The target here is a DUF1232 domain-containing protein from Methanobacteriales, and the site on it poses a mixed chemical problem. Most of the surface is helical and greasy, with phenylalanine, leucine and valine side chains that would rather be covered than face water. Threaded among them are arginine, serine and asparagine, which lose their water when a binder lands and need something in return. Loops at both ends of the chain border the site, and the one at the C-terminal end carries a negative charge. A binder has to cover the grease without stranding the polar groups.

Everything below, from the structures to the verdicts on binding, is computed; nobody has measured any of it in the laboratory.

Target sequence: MHFKGFYDILRENLDKYRGDYEMIIDYAPEIFQLLSELLNDKKLNSKERLMVCATLGYFVAPYDILPEEIYGPHGYIDDIYLCSLIIEKIAENLGYNYLEKYWKGEEDLKSTIKECQKHSKEILGKDAKKILSYTGLENLD

Starting binder sequence: QIEYEEEDEEDDEERRRIIRELQDLLDALKELERRKPSAEVQMMIRIVKILLEALIDDPDPNLRQVEEVLRFIKNKFKALQ

This is the structural model for those sequences.
């Protein structure tokens, strides 16, 4: 059976808005792709693998703070925040240079993740802690 | 020898319960995939399989985090029905 991967669905969803969204939102498909490929990486330890599973679970089942159907592409802000924290945590162990092999963005991964984390946290404000509690990841911040 | 069994039995019971929930969810997701194939459902199936492997292969898995991911997937599954 042939059907589009979730990356393609994310890219198509963003294309509907023709760039009318925050710049960091445009990274969501590449961030998803990096995490999706990380699931297969044997250097992940079991704790890191579960953290990746949590981010991907949230990508496919977003919770209600900024739902896509209400806010359009802005609904990805909570995904970007959560994923940026998880990627940074894994990079503390494996290194950003190692993770770069999964990164398809035009700018380097480390700079992109720092920008994503900072911007998404600013937009979320108080809701940033709610996302961490909802995902069981409150020890990341 | 005998006293280490108390902690191991309680963890083993909770682990087995979560495995049954994941197996039931996997079966439901595969049925949904047959009716309404989608990239979301395929990713959910992939995640549930990895959670099952983690519980089977890891002698001391983080059961709390597995349950949180399971909760995410259950919520999405309900929304798709």
């Amino acid at each position: 059976m042939h059907f589009k991967g979730f990356y393609d669905i994310l890219r198509e969803n963003l294309d509907k808005y023709r760039g009318d969204y925050e710049m960091i939102i445009d990274y969501a498909p590449e961030i998803f792709q990096l995490l999706s490929e990380l699931l297969n990486d044997k250097k992940l330890n079991s704790k890191e693998r579960l953290m990746v599973c949590a981010t991907l679970g949230y990508f496919v089942a977003p919770y209600d703070i900024l739902p896509e159907e209400i806010y359009g592409p802005h609904g990805y802000i909570d995904d970007i925040y959560l994923c940026s924290l998880i990627i940074e945590k894994i990079a503390e162990n494996l290194g950003y240079n190692y993770l770069e092999k999964y990164w398809k963005g035009e700018e380097d991964l480390k700079s992109t993740i720092k920008e994503c984390q900072k911007h998404s946290k600013e937009i979320l404000g108080k809701d940033a802690k709610k996302i961490l509690s909802y995902t069981g990841l409150e020890n990341l911040d | 020898q005998i006293e280490y069994e108390e902690e191991d039995e309680e963890d083993d019971e909770e682990r087995r319960r979560i495995i049954r929930e994941l197996q039931d969810l996997l079966d439901a997701l595969k049925e949904l995939e047959r009716r309404k194939p989608s990239a979301e459902v395929q990713m959910m199936i992939r995640i549930v399989k990895i959670l099952l492997e983690a519980l089977i292969d890891d002698p001391d898995p983080n059961l709390r985090q597995v349950e949180e991911v399971l909760r995410f997937i259950k919520n999405k599954f309900k929304a798709l029905q």

The starting binder is a small helical protein that uses helices 2 and 3. In its predicted complex, the middle of binder helix 2 (M43, I47, I50, L51) lies over target residues including F32, L39, C53 and L56, while binder R46 hydrogen-bonds to target S36 and N40. On helix 3, binder F72 sits among target A54, G57, Y58, Y134 and T135, and binder R64 pairs with target E138. This is the first working design, and each variant is compared with the working design of its moment.

### K76E

K76E, applied to this binder, is predicted to yield a much looser binder of the target. The swap sits near the end of binder helix 3, where K76 hydrogen-bonds to the backbone of target V60 and lies against V60 and A61. With glutamate there, the prediction no longer settles on a reliable placement for the binder, so there are no new contacts to read. The likeliest reason is the reversal of charge, which replaces a basic group that has a partner here with an acidic one that may have none. K76 stays.

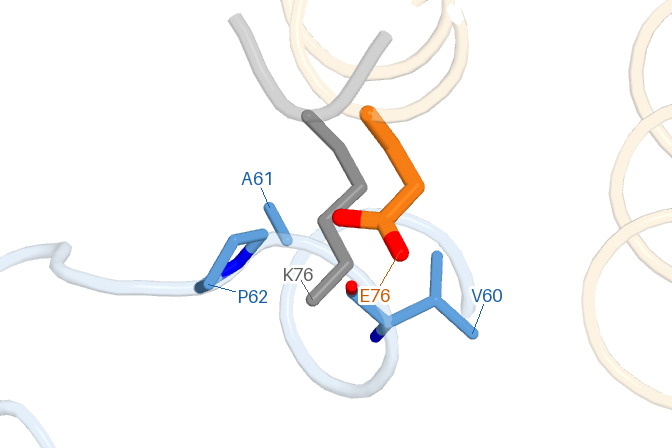
K76E close-up, with the old side chain in gray, the new one in orange and target residues V60, A61 and P62 in blue. In every panel, a dashed line is a polar contact in that particular model; some don't hold up in repeat predictions, and the text doesn't count them.

### F72H

Predicted affinity for the target after F72H: essentially unchanged. F72 is one of the larger contacts on binder helix 3, touching target A54, G57, Y58, Y134 and T135. Histidine keeps only Y58 from that set, but adds Y63 and a hydrogen bond to the backbone of A61. Nearby, binder E68 picks up target Y134 while binder V69 lets go of C53. Histidine is also aromatic but more polar, so the new hydrogen bond may pay for the lost greasy contact. The swap is not carried forward.

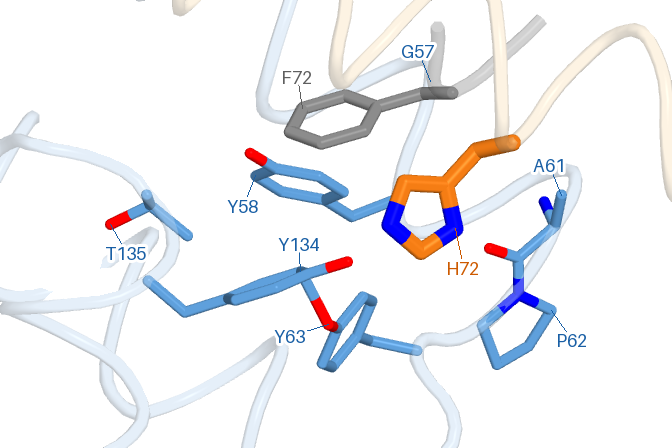
F72H close-up, showing target residues G57, Y58, A61, P62, Y63, Y134 and T135.

### I50T

For this binder, I50T is predicted to help binding. Position 50 is in the middle of helix 2, and both isoleucine and threonine touch the same three target residues: L39, R49 and C53. Elsewhere, binder E40 gains a contact with target V60, but three helix 3 contacts go: R64 with E138, V69 with C53, and R71 with Y134. On that tally the variant should not come out ahead, so the contacts don't explain the result. One possibility is that threonine, smaller and partly polar, is more at ease beside the charged R49. T50 joins the working design.

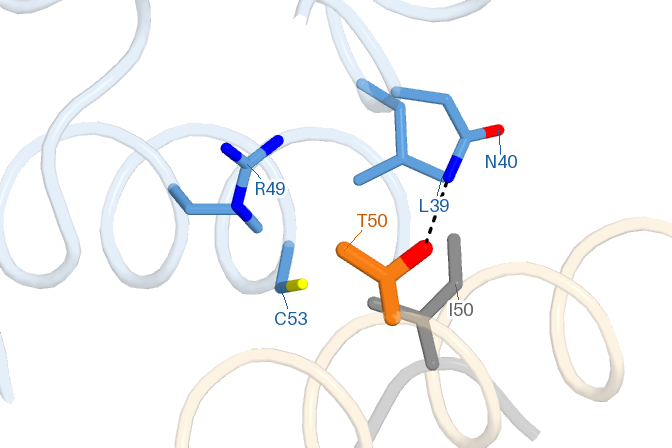
I50T close-up, showing target residues L39, N40, R49 and C53.

### L51K

If I had to sum up L51K in a word, it'd be worse, and by a wide predicted margin. L51 is the next residue along helix 2, and its side chain rests on target C53. Once lysine replaces it, the model finds no dependable way to dock the binder. A plausible reading is that a charged side chain is costly where a greasy one was covered, with no acidic target residue seen there to receive it. The working design keeps L51.

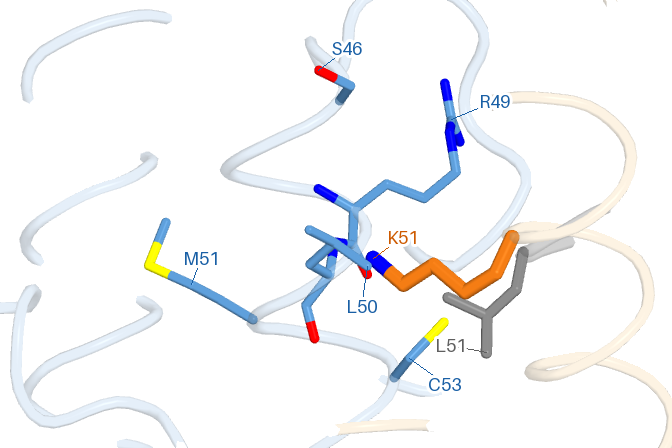
L51K close-up, with the variant laid onto the earlier design's pose and target residues S46, R49, L50, M51 and C53 shown.

### I47Q

I47Q, applied to this binder, is predicted to yield a much looser binder of the target. I47 lies one turn before L51 on helix 2 and covers target C53 and L56. The glutamine variant, like the lysine one before it, loses any trustworthy docked arrangement. Glutamine is uncharged, so charge can't be the problem this time; more likely its polar amide is a poor trade for a hydrocarbon side chain against C53 and L56. I47 is retained.

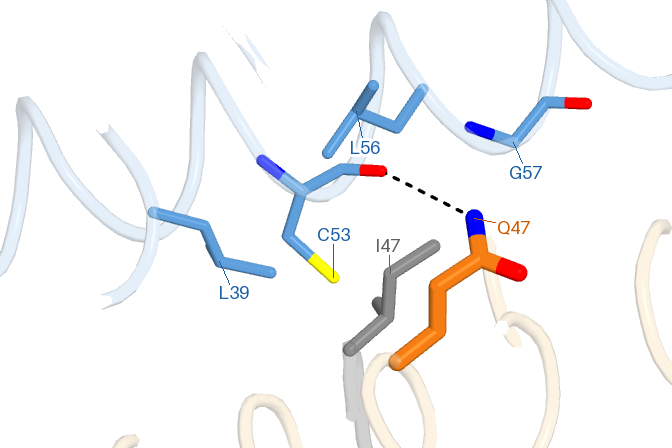
I47Q close-up, showing target residues L39, C53, L56 and G57.

### Q65V

Predicted affinity for the target after Q65V: improved. Q65 is near the start of helix 3, where it touches only target L50. Valine keeps L50 and adds G136 and L137 from the target's C-terminal loop. Its neighbor R64 now hydrogen-bonds to the backbone of target S133 and touches G136, and binder R46 gains a hydrogen bond to target S36. The simplest inference is that a greasy side chain suits the gap between two leucines better than an amide does. V65 is carried forward alongside T50.

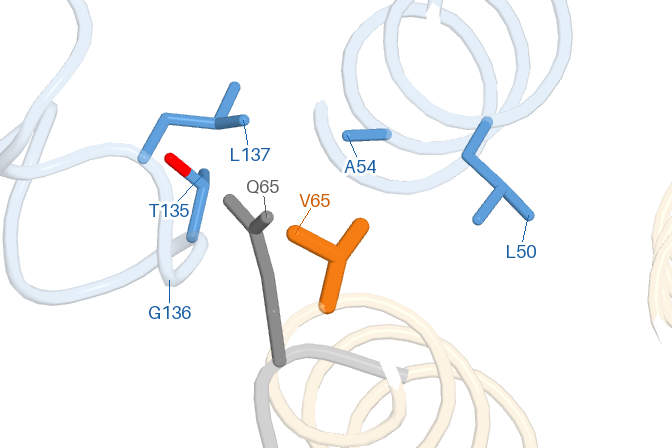
Q65V close-up, with the old binder laid onto the new pose and target residues L50, A54, T135, G136 and L137 shown.

### A79E

For this binder, A79E is predicted to be binding-neutral. Position 79 is in the last few residues of the chain, at the end of helix 3, and neither alanine nor glutamate makes a lasting contact with the target. The one change noted is remote: binder R46 now also rests on target L39. A side chain that meets nothing has little to win or lose, which fits the result. The working design stays as it was.

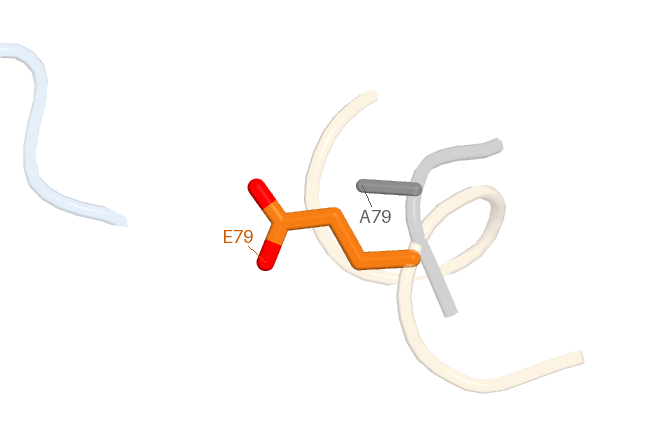
A79E close-up; no target residue is close enough to be drawn.

### A39Q

If I had to sum up A39Q in a word, it'd be worse, as far as the prediction goes. A39 is at the start of helix 2, tucked against target G5, F6 and I9. Glutamine holds on to G5 and reaches K4, but gives up both F6 and I9. Binder P37 gains target F3, while R46 loses its hydrogen bond to S36. My inference is that the longer, polar side chain is a poor match for the greasy F6 and I9. A39 stays.

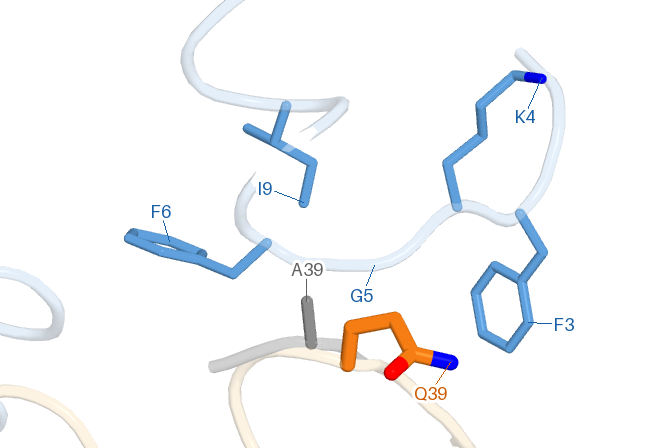
A39Q close-up, showing target residues F3, K4, G5, F6 and I9.

### E33F

E33F, applied to this binder, is predicted to yield a tighter binder of the target. E33 is near the end of helix 1, a helix that has so far had little to do with the interface, and the glutamate has no steady partner. Phenylalanine reaches target M1 and F3. Binder P37 also settles on F3 and R46 on L39, at the cost of a contact between binder M44 and target V60. A large aromatic side chain probably finds good company in a methionine and another phenylalanine. F33 enters the working design.

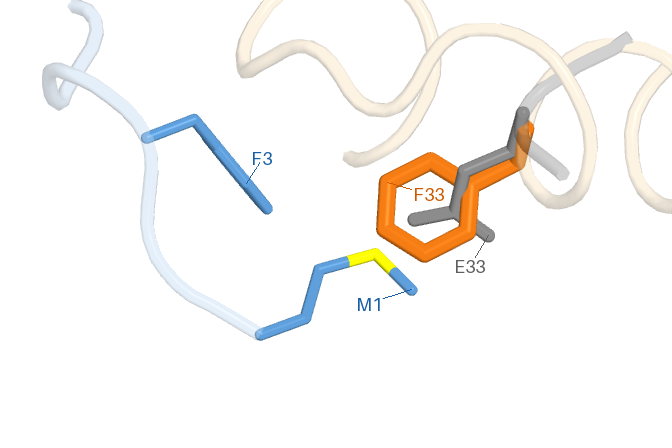
E33F close-up, showing target residues M1 and F3.

### E40V

Predicted affinity for the target after E40V: about the same. E40, on the first turn of helix 2, lies against target F6, and so does the valine that replaces it. The only other difference is that binder F33 loses its touch on target M1. Valine might be expected to suit a phenylalanine better than glutamate does, yet no gain shows, perhaps because either side chain offers F6 enough carbon to rest on. E40 is kept.

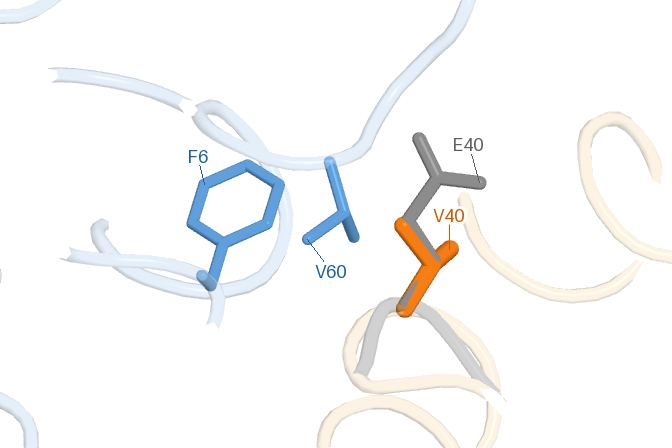
E40V close-up, showing target residues F6 and V60.

### A39Q, with F33 in place

For this binder, A39Q is again predicted to hinder binding. The swap is the same as before, but the background now includes F33, and A39 touches target F3, G5 and F6. Glutamine keeps F3 and G5, adds K4 and once more loses F6. Binder Q42 also comes away from F3, and R46 again loses its hydrogen bond to S36. The repeat suggests that the preference for alanine over glutamine doesn't depend on what sits at position 33. The working design is unchanged.

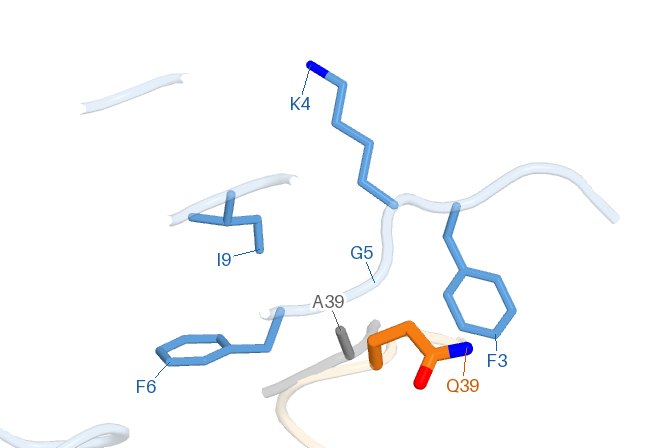
A39Q close-up in the F33 background, showing target residues F3, K4, G5, F6 and I9.

### A54I

If I had to sum up A54I in a word, it'd be better, on the model's reckoning. This is the binder's own A54, near the end of helix 2, not the target residue of the same name. It touches target L50; isoleucine keeps that contact and adds R49. Alongside, binder E53 forms a salt bridge with target R49, and binder V69 regains C53. The larger greasy side chain probably covers more of L50 than a lone methyl can. I54 is carried forward.

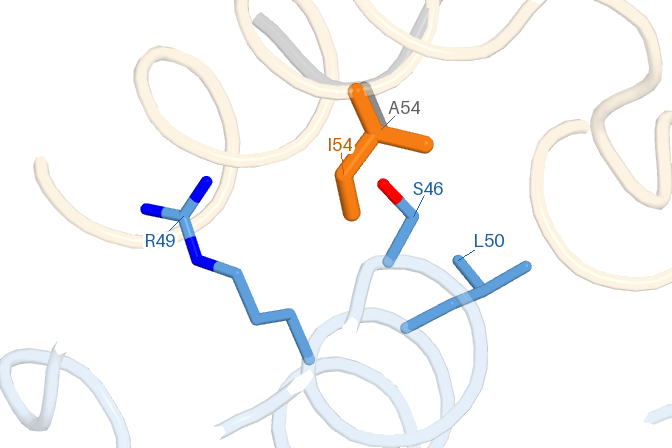
A54I close-up, showing target residues S46, R49 and L50.

### N62S

N62S, applied to this binder, is predicted to yield a binder equivalent to the working design. N62 is in the loop between helices 2 and 3, and its contact with target L50 is marginal. Serine's is just as slight. Both side chains are small and polar, and neither seems to have much at stake here. N62 remains.

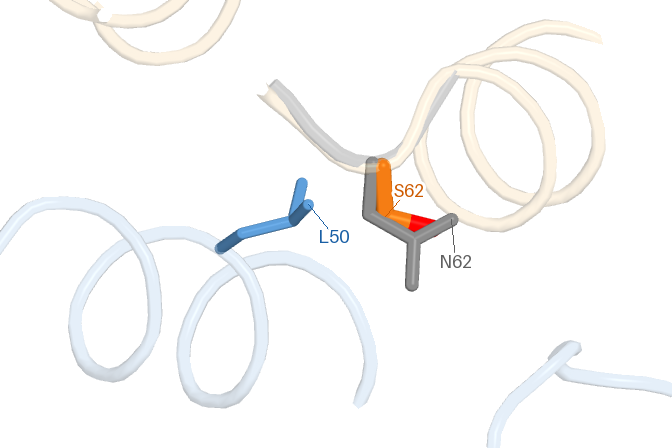
N62S close-up, showing target residue L50.

### E40T

Predicted affinity for the target after E40T: about the same. This returns to the start of helix 2, where E40 lies on target F6. Threonine is shorter and only grazes that ring. Even so, the prediction doesn't shift, which, taken with the valine variant, suggests that this contact carries little weight. E40 stays again.

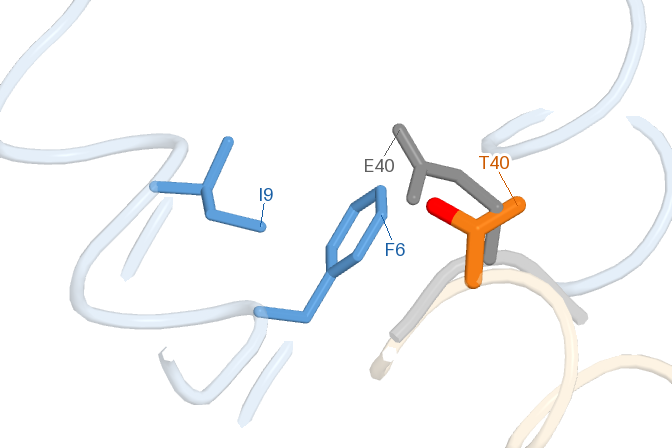
E40T close-up, showing target residues F6 and I9.

### R64K

For this binder, R64K is predicted to be binding-neutral. R64, near the start of helix 3, has three interactions with the target's C-terminal end: a hydrogen bond to the backbone of S133, a contact with G136 and a salt bridge with E138. Lysine keeps only the salt bridge. Since the positive charge is what the two side chains share, pairing with E138 may be the part that matters most. R64 is left in place.

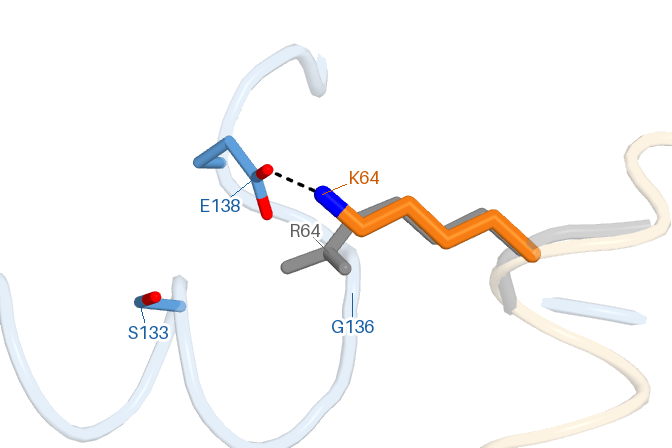
R64K close-up, showing target residues S133, G136 and E138.

### M43L

If I had to sum up M43L in a word, it'd be neutral, going by the prediction. M43 faces the target from helix 2, touching F32, S36, L56 and V60. Leucine keeps F32 and gains F6, but loses the other three. Binder N75 picks up target P62, and R46 loses its hydrogen bond to S36. Both side chains are greasy and similar in size, which may be why the change in contacts costs so little. M43 stays.

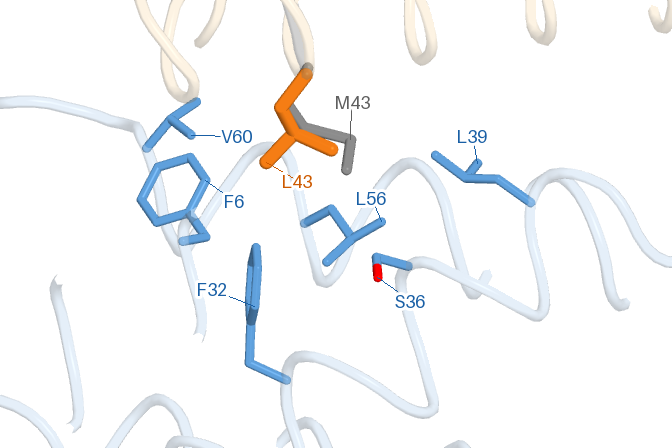
M43L close-up, showing target residues F6, F32, S36, L39, L56 and V60.

### The final design

The best design overall is the starting binder with E33F/I50T/A54I/Q65V, and it is predicted to bind far better than the start. The model places it with confidence.

Final binder sequence: QIEYEEEDEEDDEERRRIIRELQDLLDALKELFRRKPSAEVQMMIRIVKTLLEILIDDPDPNLRVVEEVLRFIKNKFKALQ

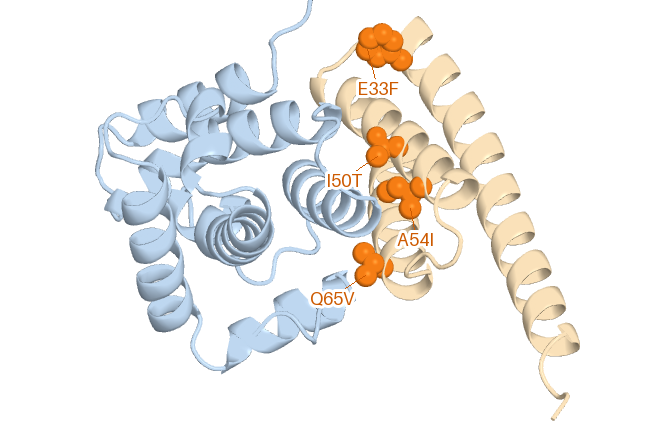
The whole final complex, with the target in pale blue, the binder in pale orange and the side chains that differ from the start as orange spheres.

### What this target wants from a binder

The predictions favor a greasy center on helix 2. I47 and L51, which cover target C53 and L56, are the least forgiving of the positions tried there: glutamine at 47 and lysine at 51 each cost the design its docked pose. At 43, methionine and leucine serve equally well. Greasy isn't a rule for the whole helix, though, because threonine is favored over isoleucine at 50, next to target R49, for reasons the contacts leave open.

Around that center, the predictions favor filling gaps with hydrophobic side chains: phenylalanine at 33 for target M1 and F3, isoleucine at 54 for L50 and R49, and valine at 65 for L50, G136 and L137. At 39, alanine is favored over glutamine in both backgrounds tried, so a long polar side chain is best avoided near target F6.

Charge matters at the edges. Lysine suits position 76, by the backbone of target V60, and glutamate there is to be avoided. A basic residue at 64, arginine or lysine, can pair with target E138. R46 bonds to target S36 and N40 in the final model, but no variant tests it directly.

Other positions leave room for choice. At 72, phenylalanine and histidine come out level, and position 40 accepts glutamate, valine or threonine. The single swaps at 62 and 79 change little, so those sites could be chosen for other needs, such as solubility.